The target is a DUF721 domain-containing protein.

Target sequence: MDKLSDFLNSSLNNKGLSGATGGAVVCFWADEWGKGRFKPISYFRGVLKVSVDSASAAQELQMESHKLIKHLNLIAAQNNGPKVREIRIVNIE

Starting nanobody, numbered sequentially along the chain: QVQLVESGGALVQPGGSLRLSCAASGFTSDDYAIRWYRQAPGKEREWVAGMFYVLGLTSYEDSVKGRFTISRDDARNTVYLQMNSLKPEDTAVYYCNVRLYRDYWGQGTQVTVSS

Here is the predicted structure of the unmutated complex.
Amino acid sequence: MDKLSDFLNSSLNNKGLSGATGGAVVCFWADEWGKGRFKPISYFRGVLKVSVDSASAAQELQMESHKLIKHLNLIAAQNNGPKVREIRIVNIE
Amino acid sequence: QVQLVESGGALVQPGGSLRLSCAASGFTSDDYAIRWYRQAPGKEREWVAGMFYVLGLTSYEDSVKGRFTISRDDARNTVYLQMNSLKPEDTAVYYCNVRLYRDYWGQGTQVTVSS
Repeated sequence: MDKLSDFLNSSLNNKGLSGATGGAVVCFWADEWGKGRFKPISYFRGVLKVSVDSASAAQELQMESHKLIKHLNLIAAQNNGPKVREIRIVNIE
Repeated sequence: QVQLVESGGALVQPGGSLRLSCAASGFTSDDYAIRWYRQAPGKEREWVAGMFYVLGLTSYEDSVKGRFTISRDDARNTVYLQMNSLKPEDTAVYYCNVRLYRDYWGQGTQVTVSS
């Protein structure tokens, strides 16, 4: 019990708060918010890169980007995770 | 090598239940998300639900909330999709997906909801 508890606490401290895990969590919550309307690609130093499958999807996301940023930053504040400054659309497929 | 294998698809009556499995292997860490997508004939593939594996965080598309539940079995590195109150519009091939530096997909499992 203590061994498993120690492992879980160490894993959460390292994986839920920073580094590659933090970026993956940002992408996960962006996916949840977007419901498949765009594809989160990666997160690095405040920038969430996404792809979309149409020009109209890109326009919609740009118009709503402040809402997505607020949503992700609320989650980040609750979990001491990385903040998002910018949504960057990197391609239209 | 990352491998994803879906199973559990079947023919069921409306209102029925079904549990899909996604067996995952070949990962070097457990900080990944496993997602369920589905594709009906002639339609685009749509996101259904997801789990960020190591933290057990889950999310669901609105039309399946309350009916579908993701769970995991750490001993088998397997994620399940429990589907209850199935409707004809749930008929599709169901895929699991993991996105790392690229997308990995399983081969899919057919779910058919019909009288």

All structures and changes in binding described here come from computation, not measurement.

## Round 1

Problem: The starting design, the first template, has no reliable placement on the target. What does T58P in its CDR2 do?

Solution: Predicted binding is essentially unchanged, so the template stays. P58 only grazes target E32, probably too lightly to matter.

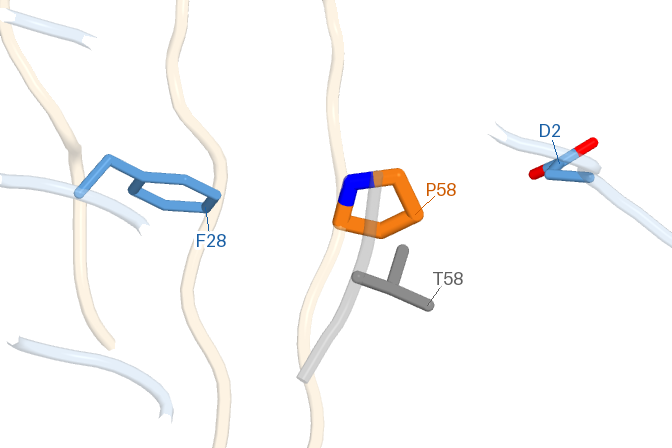
T58P near target D2 and F28, with the old side chain gray, the new one orange and target residues blue. Only one of the repeated predictions is pictured each time, with dashes for its possible hydrogen bonds; a bond that most other predictions lack is treated as absent in the text.

## Round 2

Problem: The binder's D31, in CDR1, has no established contacts. How does D31W fare?

Solution: It is predicted to be damaging and is dropped. The binder still cannot be placed reliably, so contacts offer no explanation.

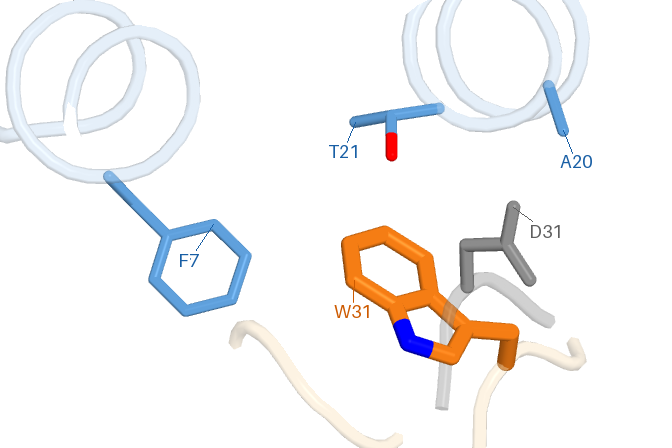
Binder mutation D31W with target F7, A20 and T21.

## Round 3

Problem: Neither A33 in the binder's CDR1 nor L100 in CDR3 has a known partner. What follows from A33I with L100K?

Solution: Predicted binding is improved, and this becomes the template. I33 rests against target C27 and F28, while K100 makes no consistent contact. Isoleucine plausibly suits this hydrophobic patch, but neither mutation is tested alone.

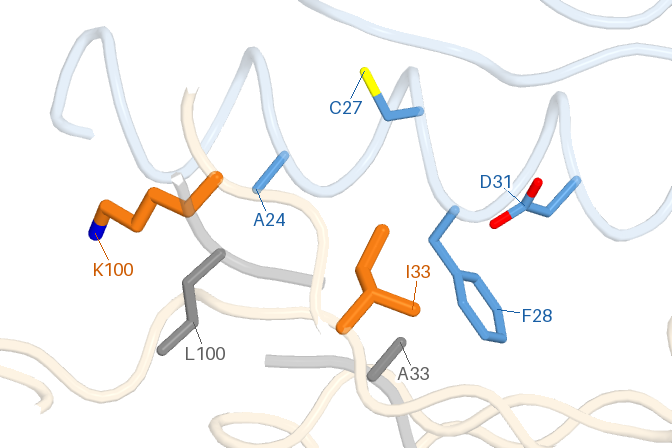
A33I and L100K with target A24, C27, F28 and D31.

## Round 4

Problem: Binder S59, in CDR2, lies against target F28 and E32. What is the effect of S59H?

Solution: Predicted affinity is much lower, and serine stays. The binder loses its defined placement, perhaps because a ring crowds this spot.

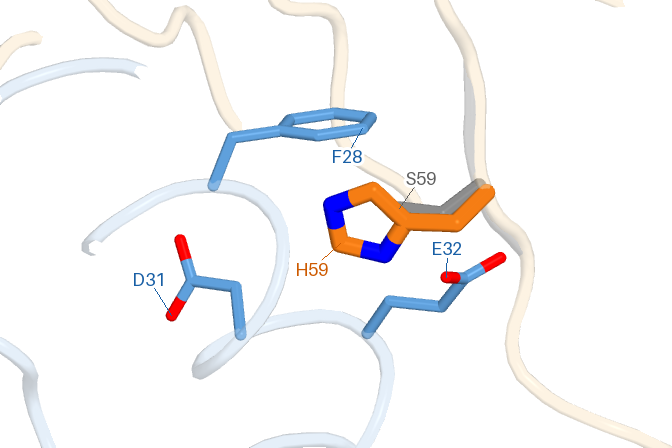
S59H, laid onto the earlier design's pose, with target F28, D31 and E32.

## Round 5

Problem: Binder F52, in CDR2, covers target T21, A24, V25 and F28. What does F52L do?

Solution: It is predicted to be tolerated, without a clear gain, and is not adopted. L52 keeps A24, V25 and F28 while binder L55 picks up T21, suggesting that the aromatic ring is dispensable.

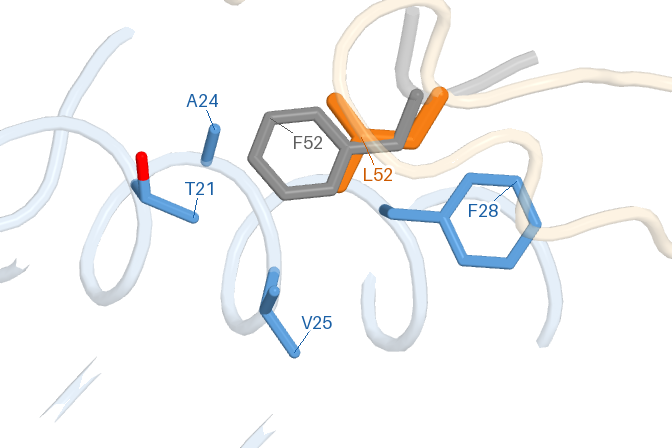
F52L with target T21, A24, V25 and F28.

## Round 6

Problem: Binder R99, in CDR3, contacts target K39 and I41 and hydrogen-bonds to the P40 backbone. How does R99V fare?

Solution: The modelled interaction gets stronger, giving a new template. V99 retains K39 and I41, and removing a positive charge beside that lysine probably relieves repulsion. Binder R35 now bonds to the P40 backbone and binder D103 meets target I92, though binder L57 leaves target W29.

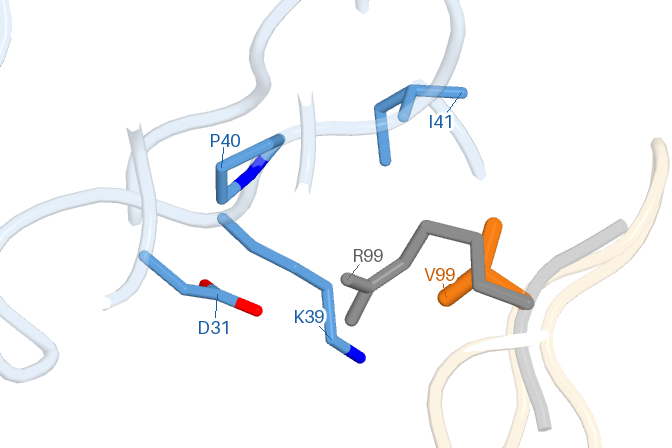
R99V with target D31, K39, P40 and I41.

## Round 7

Problem: Binder S59 still touches target F28 and E32. What does S59H do in this template?

Solution: Predicted binding is reduced, so serine remains. H59 keeps both partners and hydrogen-bonds to target D31, and binder D31 reaches target A24. However, binder R35 loses its packing with target D31, binder F52 leaves target T21, and binder Y60 loses its backbone hydrogen bond to target K35. The ring seems to unsettle the surrounding fit.

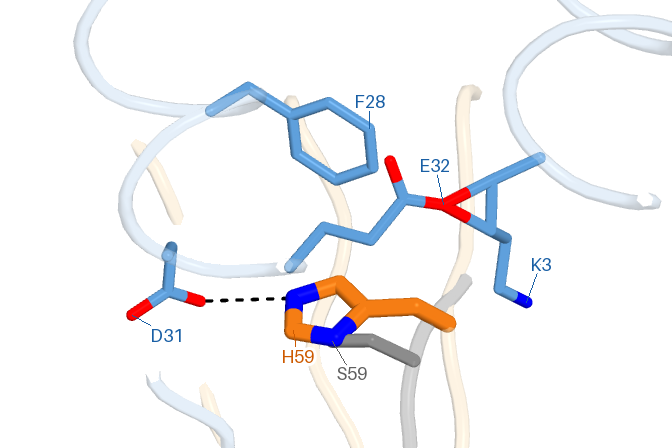
S59H with target K3, F28, D31 and E32.

## Round 8

Problem: In the binder's CDR2, L55 leans on target L12 and G56 brushes target F7. What happens with L55G and G56R together?

Solution: By the model, the variant is less likely to bind, and it is set aside. G55 only skims F7, R56 finds no regular partner, and binder F52 loses target T21. Lost hydrophobic contact may contribute.

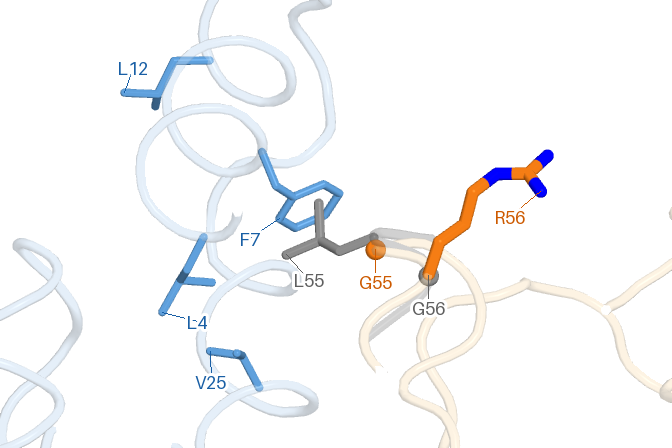
L55G and G56R with target L4, F7, L12 and V25.

## Round 9

Problem: What if binder L55, next to target L12, undergoes L55Y?

Solution: Predicted affinity is far lower, and leucine stays. No dependable binding arrangement emerges; tyrosine may be the wrong shape or too polar here.

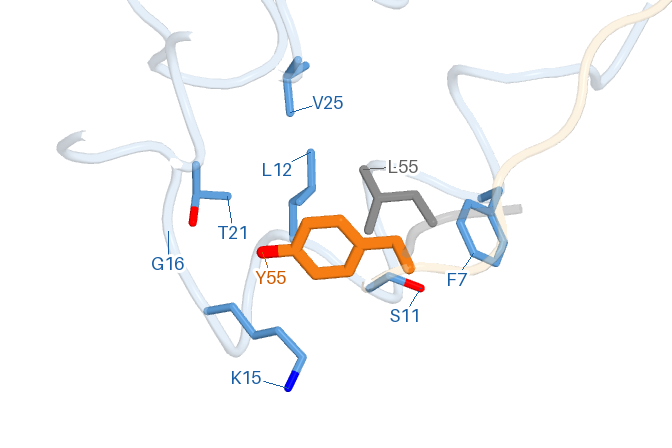
L55Y with target F7, S11, L12, K15, G16, T21 and V25.

## Round 10

Problem: Binder M51 (CDR2) lightly touches target F28, as binder N97 (CDR3) does target K39. What comes of M51T with N97Y?

Solution: The pair is predicted to be very damaging and is discarded. Both faint contacts persist, but the binder moves: its R35 loses packing with target D31 and the bond to P40, and its W47 leaves target G36. Either mutation could be responsible.

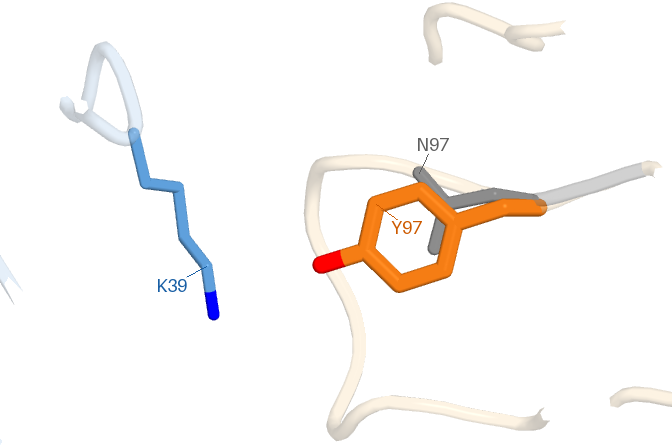
N97Y with target K39, the old binder laid onto the new pose.

## Round 11

Problem: Binder I33 meets target C27 and F28, and binder F52 spans target T21, A24, V25 and F28. How do I33H and F52W fare together?

Solution: The modelled interaction gets much weaker, and the template stands. The binder repositions, with H33 hydrogen-bonding to target D31 and W52 moving onto C27 and F28. Binder Y60 loses its bond to target K35, and binder D103 nears the like-charged target D53. Added bulk and polarity may together spoil the hydrophobic fit.

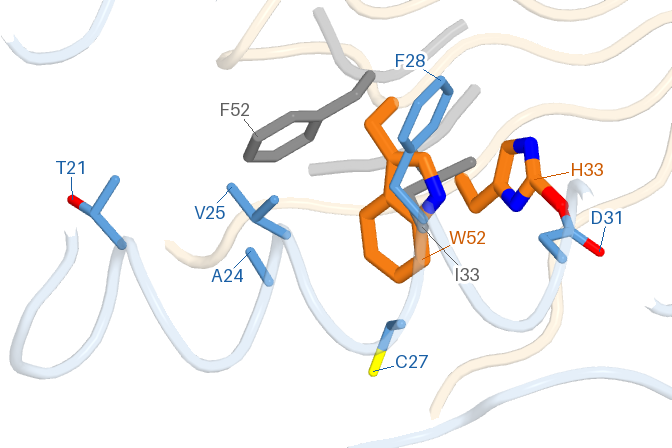
F52W and I33H with target T21, A24, V25, C27, F28 and D31.

## Round 12

Problem: Binder M51 makes only glancing contact with target F28. What does M51N do?

Solution: Predicted binding is sharply reduced, so methionine is kept. The binder's placement becomes uncertain. So slight a contact hardly explains this; M51 may instead support CDR2 from within, a role polar residues would fill poorly.

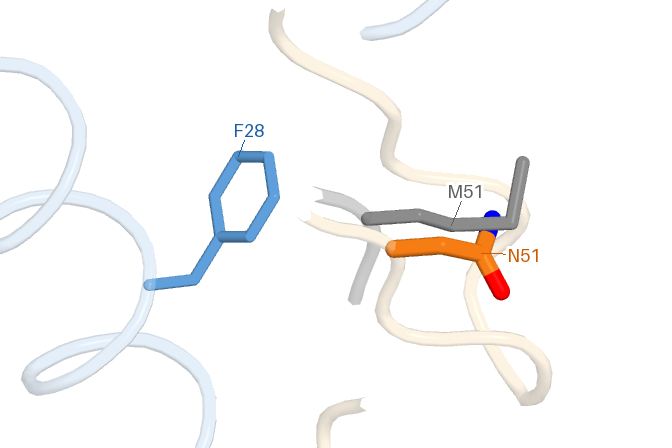
M51N with target F28.

## Round 13

Problem: Binder I33 touches target C27 and F28, while L57 in CDR2 touches target L4, F7 and F28. What is the result of I33F with L57I?

Solution: This variant is far less likely to bind, by the model, and is rejected. It has no trustworthy placement. Both residues remain hydrophobic, so shape probably matters at one site or both.

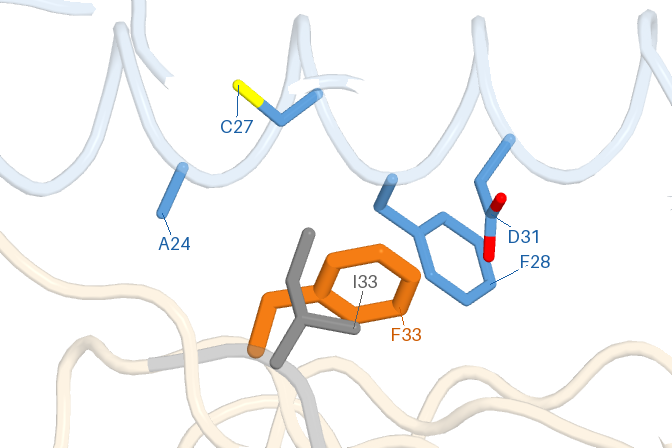
I33F with target A24, C27, F28 and D31.

## Round 14

Problem: Binder F52 sits over target T21, A24, V25 and F28, and binder L55 against target L12. What do F52E and L55V do together?

Solution: Predicted affinity drops steeply, and neither is kept. E52 lies on A24, V25 and F28, while V55 contacts target F7 instead of L12. Binder L57 gains target W29, but binder D103 loses target I92. A charge against nonpolar surface is probably costly, though the shorter valine may share the blame.

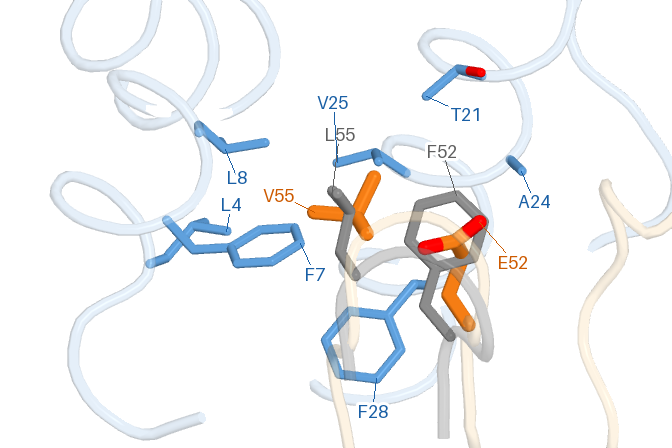
F52E and L55V with target L4, F7, L8, T21, A24, V25 and F28.

## Round 15

Problem: Binder L55 contacts target L12. What does L55G do alone?

Solution: It is predicted to be highly damaging, and the template is retained. The binder no longer settles into a clear position, perhaps because glycine removes packing and loosens the loop. The loss was milder alongside G56R, for reasons the contacts do not reveal.

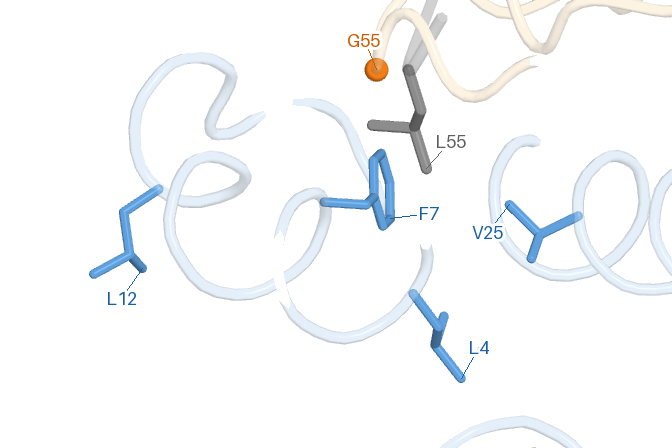
L55G with target L4, F7, L12 and V25.

## Round 16

Problem: Binder S59 adjoins target F28 and E32, and binder N97 grazes target K39. How does S59T with N97L fare?

Solution: The modelled interaction weakens greatly, so both are dropped. T59 keeps serine's partners, L97 has no lasting contact, and binder D103 loses target I92. Losing a polar group near K39 or adding bulk at 59 could be the cause.

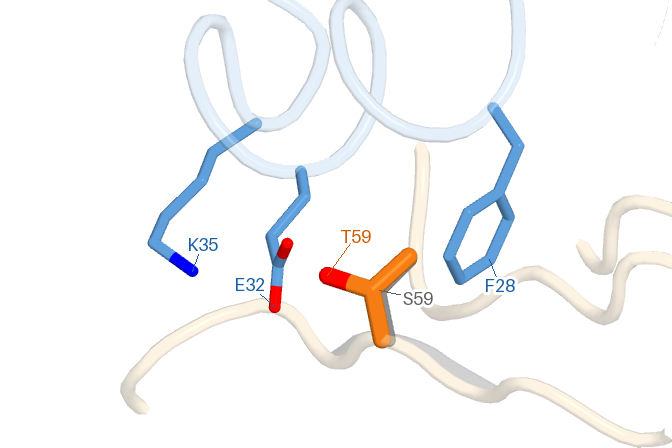
S59T with target F28, E32 and K35.

## Round 17

Problem: Binder F52 contacts target T21, A24, V25 and F28. What does F52L do now that the template carries V99?

Solution: Predicted affinity is higher, and the mutation is adopted. L52 holds A24, V25 and F28. Binder R35 loses packing with target D31, but binder K65 is no longer close to the like-charged target K35, which may help. The same mutation was neutral in round 5, so its value appears to depend on the rest of the binder.

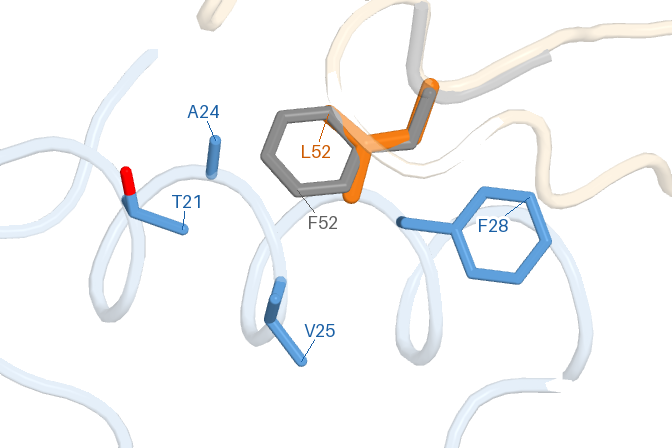
F52L with target T21, A24, V25 and F28.

## What the predictions favor

The best design carries A33I, F52L, R99V and L100K. Its predicted binding is far better than at the start, with moderate confidence in the modelled interface.

Final sequence: QVQLVESGGALVQPGGSLRLSCAASGFTSDDYIIRWYRQAPGKEREWVAGMLYVLGLTSYEDSVKGRFTISRDDARNTVYLQMNSLKPEDTAVYYCNVVKYRDYWGQGTQVTVSS

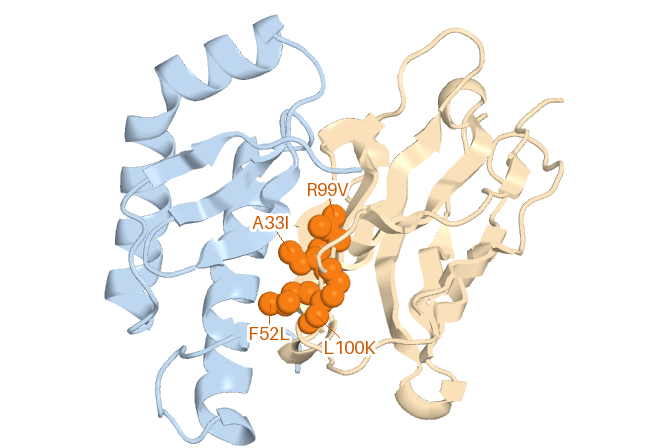
The final complex, with the target pale blue, the binder pale orange and side chains that differ from the start as orange spheres.

The predictions favor medium-sized aliphatic side chains on the target's helical patch of A24, V25, C27 and F28, supplied by binder I33, L52 and L57. A small serine suits binder position 59, beside target F28 and E32. Binder M51 and L55 are best kept, although neither makes a notable contact in the final model.

Along the target's K39–I41 strand, the model prefers uncharged valine to arginine at binder position 99. Binder N97 hydrogen-bonds to target K39, binder D103 forms a salt bridge with it, and framework Y37 lies against it. Binder R35 pairs with target D31 and bonds to the P40 backbone, while framework W47 and Y60 hold the target's K35–G36 loop.

The predictions argue against positive charge beside target K39, histidine at binder position 59, a polar residue at 51, and glycine or tyrosine at 55. Rings at 33, tryptophan or glutamate at 52, and hydrophobic replacements at 97 also look unfavorable, though these were tested only in pairs.